Biochemist: A strand leucine sits among aromatic side chains at this site on the target, a DUF2577 domain-containing protein from Bacillales.

The target sequence is MAFKPEFPTEGSPISKLFGLMGYVGYNPGGNIVRATVVKEPPNLAVRVDGETIDTSIDGLVCNPELLPHSEIVTINDERVAIEYDNKLNVGTKVYAFEPEHRQLLYILTLAE

The starting 67-residue minibinder is SNLSPFGKFLAFIVGFLESIAAFGVDDEVRDLIEQFKAEAAKPVPDRKKLSKLFHKILKLVFDRQNQ

How do they meet?

Structural biologist: That leucine is target L108, covered by F12 and F16 from binder helix 1 and F54 and L58 from helix 3. Every structure and binding change here is a computational prediction, not an observation.

Biochemist: With L58I as the first round's edit, would the binder hold on more firmly?

Structural biologist: Yes, it is predicted to, and this becomes the working design. The helix 3 side chain keeps target Y95 and L108 and trades I32 for T109 as the pose shifts. Isoleucine's earlier branching may suit this strand surface.

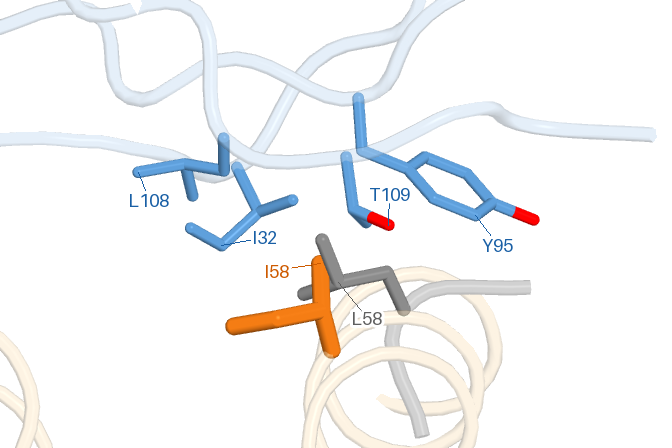
L58I beside target I32, Y95, L108 and T109, with the old side chain gray, the new one orange and target residues blue. The close-ups each come from a single predicted structure, whose polar contacts are dashed; a bond that most other predictions lack is treated as absent in the text.

Biochemist: How do F9L and F16M together affect recognition?

Structural biologist: Predicted recognition suffers. On helix 1, position 9 keeps target P64 but loses L17 and N63, while methionine at 16 still meets target F97 and L108. Binder F6 also leaves target E65. The lost ring at 9 may matter, but neither edit is isolated.

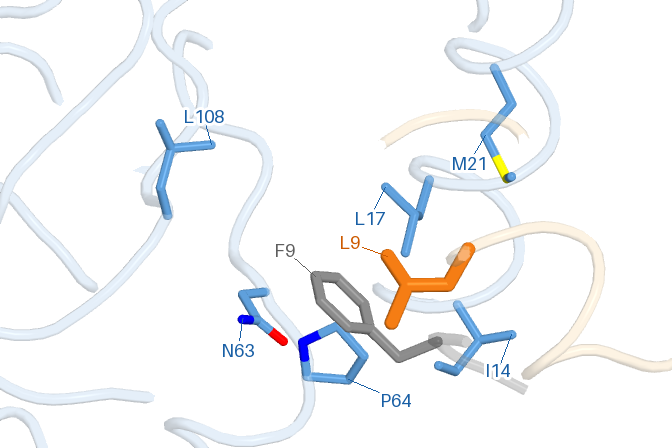
F9L beside target L17, N63 and P64.

Biochemist: Would F9I with H55R be a step backward?

Structural biologist: Yes, modelled binding worsens. Position 9 again retains only target P64. Arginine at 55, on helix 3, preserves histidine's contact with target T109 and its hydrogen bond to the L110 backbone, so suspicion falls on position 9, without proof.

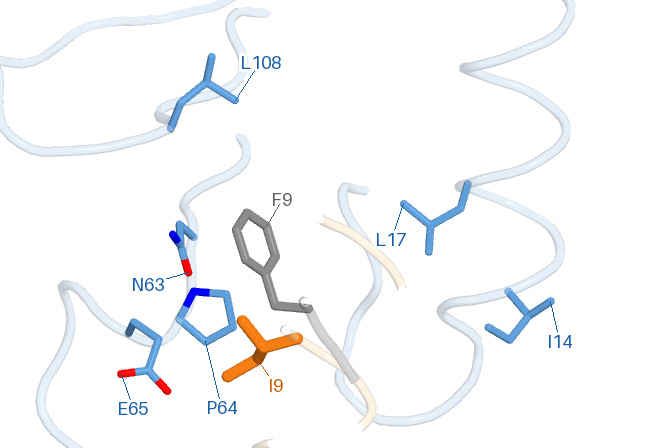
F9I beside target L17, N63 and P64.

Biochemist: Does R47E with I58L enhance affinity over the working design?

Structural biologist: No, predicted affinity is greatly diminished, and no reliable pose emerges. Binder R47, on helix 3, forms salt bridges with target E65 and E71, which would probably repel a glutamate. The other edit undoes the earlier gain, so both may contribute.

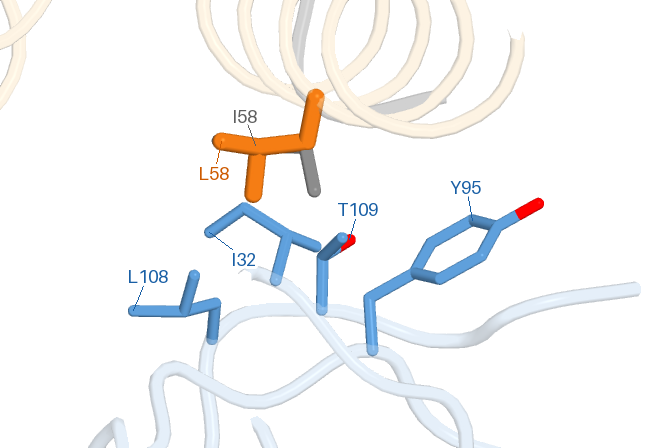
I58L laid onto the earlier design's pose, beside target I32, Y95, L108 and T109.

Biochemist: If the binder carried F16L, would binding get stronger?

Structural biologist: Yes, much stronger by prediction, and the edit is carried forward. Leucine touches target F97 and L108 just as phenylalanine does, but the binder resettles, bringing its F9 onto target L108 and its I58 onto target I32. A smaller hydrophobic side chain may let both helices seat better.

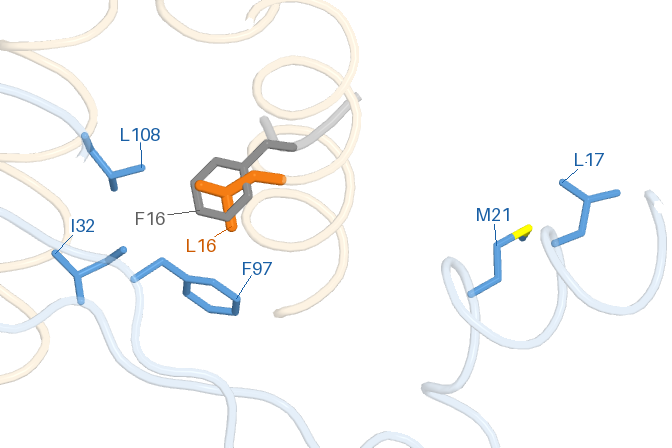
F16L beside target I32, F97 and L108.

Biochemist: Would F9A with L16V give a firmer hold?

Structural biologist: No, a looser one is expected. Alanine keeps target P64 and adds E65, but gives up C62, N63 and L108, while valine loses target F97. Binder F12 gains nearby contacts, but R47 loses its salt bridge to target E65. Both replacements may be too small.

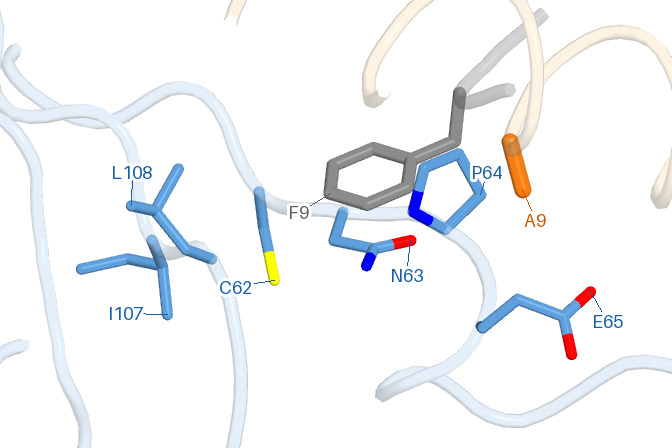
F9A beside target C62, N63, P64 and L108.

Biochemist: What does H55K do to recognition?

Structural biologist: It suffers in the model. Lysine rests against target T109 but lacks histidine's hydrogen bond to the target L110 backbone, and apparently offers too little in exchange.

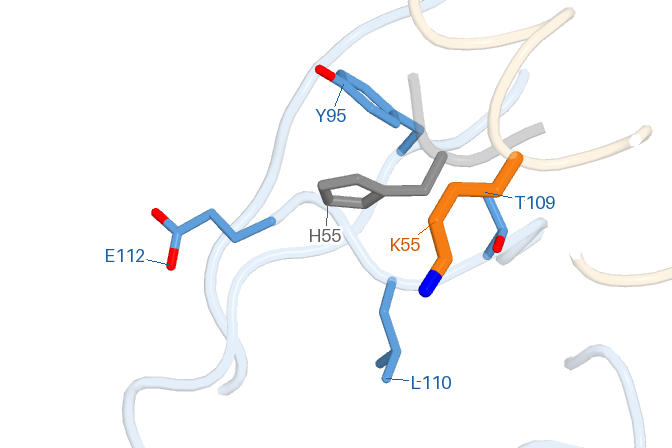
H55K beside target T109 and L110.

Biochemist: Would F9D with Q65I set the binder back?

Structural biologist: Yes, computed binding worsens sharply, with no trustworthy placement. Aspartate puts a charge where the ring covers target P64 and L108. Isoleucine's side chain cannot replace the hydrogen bond from Q65, on helix 3, to the target I32 backbone. Either could hurt.

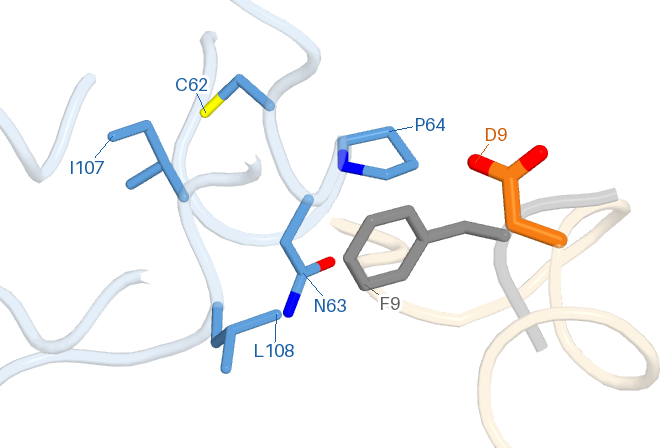
F9D laid onto the earlier design's pose, beside target C62, N63, P64 and L108.

Biochemist: Does the variant with I13Q and F23Q show enhanced affinity?

Structural biologist: Yes, predicted affinity is enhanced, and both helix 1 edits join the working design. Position 13 goes from grazing target L108 to grazing N63, and position 23 leaves target Y23 and just brushes P28. As the pose shifts, binder F6 gains target P64 and H69, and binder F12 gains target L108. The benefit may be indirect, and neither glutamine can take sole credit.

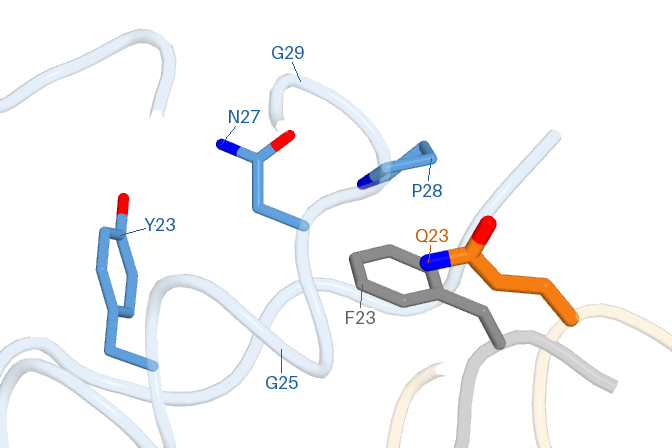
F23Q beside target Y23 and P28.

Biochemist: Would Q23M strengthen binding?

Structural biologist: No, it is expected to stay about the same, so glutamine remains. Methionine loses the faint touch on target P28 and finds no lasting partner, suggesting that this position contributes little directly.

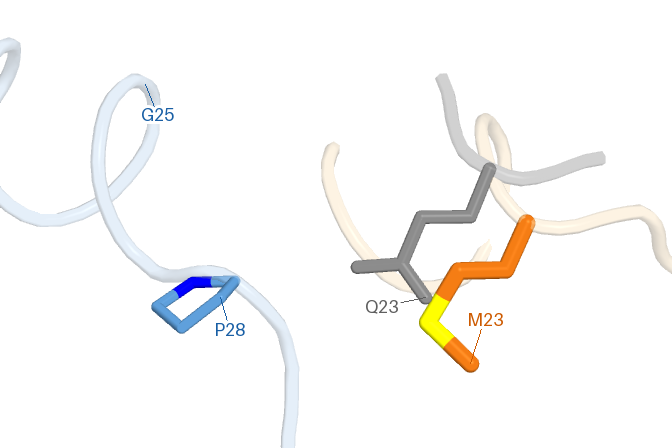
Q23M beside target G25 and P28.

Biochemist: Would the binder grip more firmly with H55Y?

Structural biologist: No, about as firmly in the model, so histidine stays. Tyrosine gives up the hydrogen bond to target L110 but lies against target Y95, A111 and E112. That packing may compensate in a way that lysine's does not.

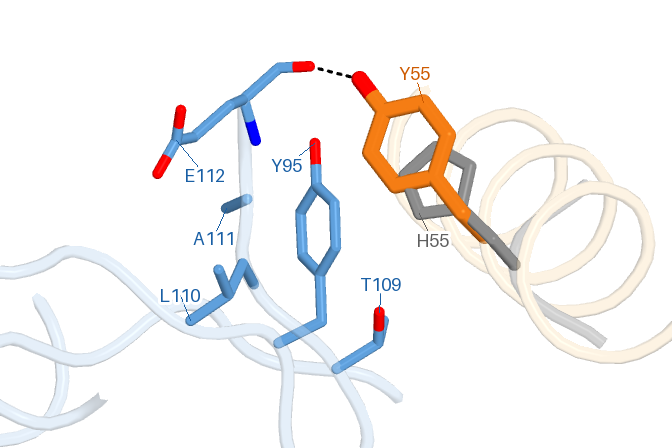
H55Y beside target Y95, L110, A111 and E112.

Biochemist: Can you help me understand the effect of F12I on recognition?

Structural biologist: Predicted recognition is essentially the same, and the edit is not kept. Isoleucine holds target Y106 but loses L108. Binder F9 picks up target V61, while binder Q65 loses its hydrogen bond. A ring seems optional at 12.

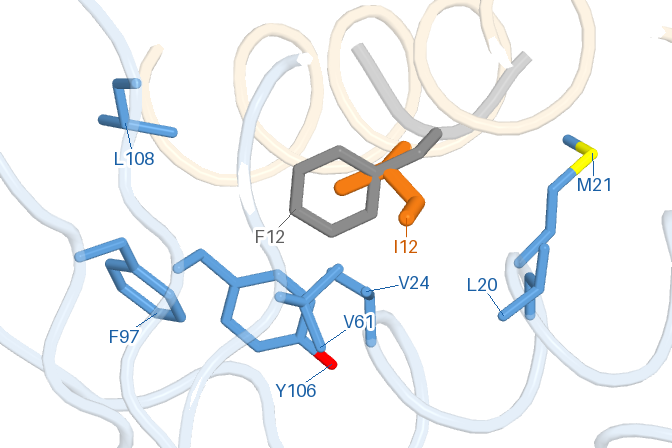
F12I beside target V61, Y106 and L108.

Biochemist: Would F12H be a step backward?

Structural biologist: Yes, predicted binding worsens. Histidine also keeps target Y106 and loses L108, so those contacts don't explain the difference from isoleucine. Its polarity may suit this hydrophobic patch poorly.

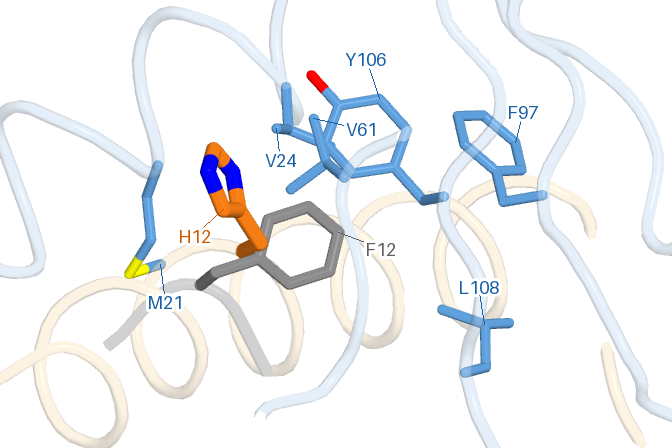
F12H beside target F97, Y106 and L108.

Biochemist: Does R47A enhance affinity?

Structural biologist: No, computed affinity is comparable, and arginine stays. Alanine only skims target E65 and E71, losing the salt bridge to E65, and binder Q65 loses its hydrogen bond. The bridge therefore looks dispensable, though removing a charge is different from reversing it.

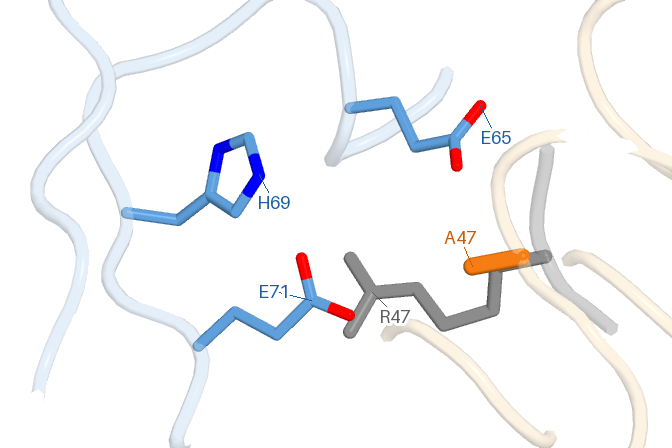
R47A beside target E65, H69 and E71.

Biochemist: If this round's edit were H55N, would binding get stronger?

Structural biologist: No, it is predicted to stay level, leaving the working design unchanged. Asparagine preserves the hydrogen bond to the target L110 backbone and adds one to T109, so its amide seems a fair substitute for histidine.

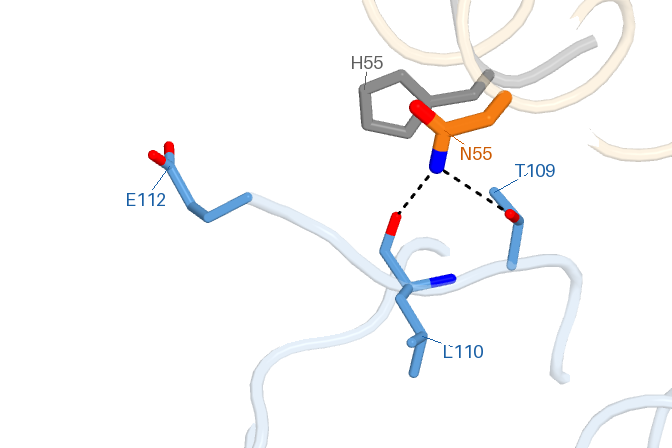
H55N beside target T109 and L110.

Biochemist: Would K59E make the hold firmer?

Structural biologist: No, the modelled hold is much as before, and lysine is retained. Either side chain leans from helix 3 onto target Y95, although binder Q65 loses its hydrogen bond in the variant. Charge appears to matter little here.

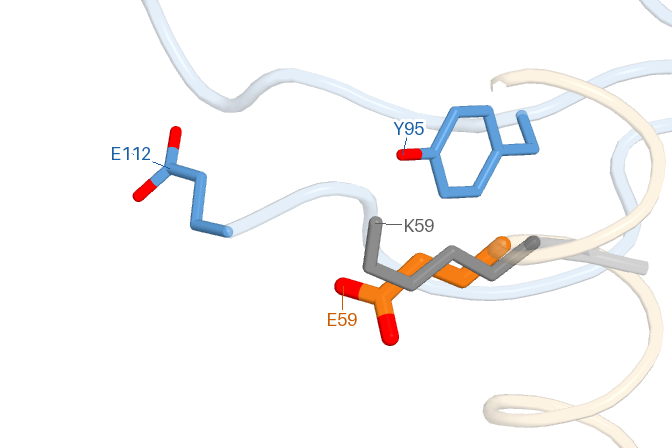
K59E beside target Y95 and E112.

Biochemist: How does recognition respond to Q13S with L16F?

Structural biologist: It is predicted to suffer. Serine loses the light touch on target N63. Phenylalanine adds target I32 to F97 and L108, but the pose shifts, and binder F6 and F9 leave target P64 while gaining E65. That fits the earlier preference for leucine, though serine may contribute.

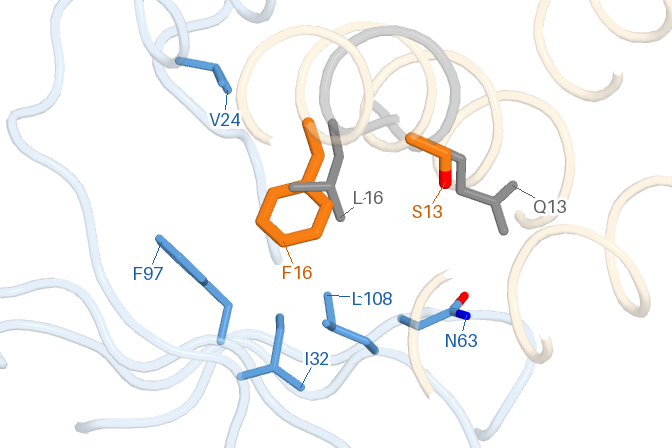
L16F and Q13S beside target I32, N63, F97 and L108.

Biochemist: Would L16V alone be a step backward?

Structural biologist: Yes, computed binding worsens. Valine keeps target F97 but no longer reaches L108, and binder Q65 loses its hydrogen bond. New contacts from binder I20 and Q23 to target I32 and G30 apparently fail to compensate. Valine is probably too short.

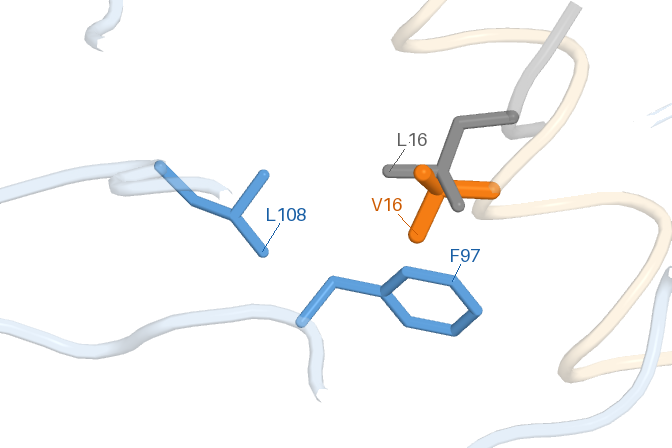
L16V beside target F97 and L108.

Biochemist: Which design comes out best overall?

Structural biologist: The one carrying I13Q, F16L, F23Q and L58I, which is predicted to bind far better than the start and has a confidently modelled interface.

Its sequence is SNLSPFGKFLAFQVGLLESIAAQGVDDEVRDLIEQFKAEAAKPVPDRKKLSKLFHKIIKLVFDRQNQ

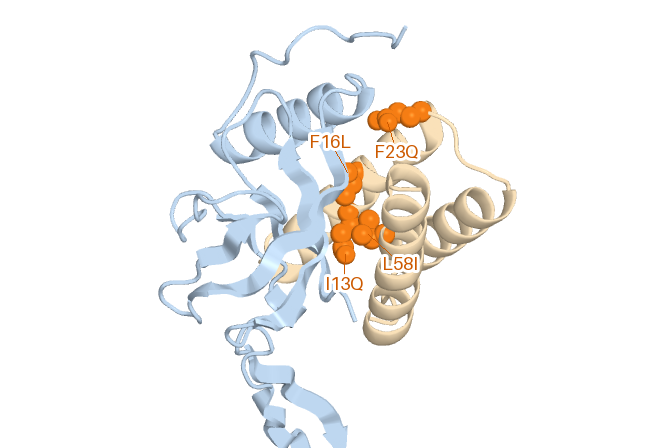
The whole final complex, with the target pale blue, the binder pale orange and side chains that differ from the start as orange spheres.

Biochemist: So what does this target want from a binder?

Structural biologist: The predictions favor hydrophobic cover around target L108, supplied by binder F9, F12, L16, F54 and I58. On the flanks, binder F6 covers target P64 and H69, and binder F62 covers target I32 and Y95.

Shape matters most clearly at binder position 16, where leucine beats both phenylalanine and valine, and at 58, where isoleucine beats leucine. Position 12 accepts phenylalanine or isoleucine. Phenylalanine looks safest at 9, although every replacement there comes with another edit. Position 55 seems to need either a hydrogen bond to the target backbone, from histidine or asparagine, or tyrosine's broader packing. Glutamines suit 13 and 23 as a pair, and the positive charges at 47 and 59 each appear optional.

The predictions argue against histidine at 12 and lysine at 55 and, less certainly, against a smaller or charged residue at 9 or an acid at 47 facing the target's glutamates.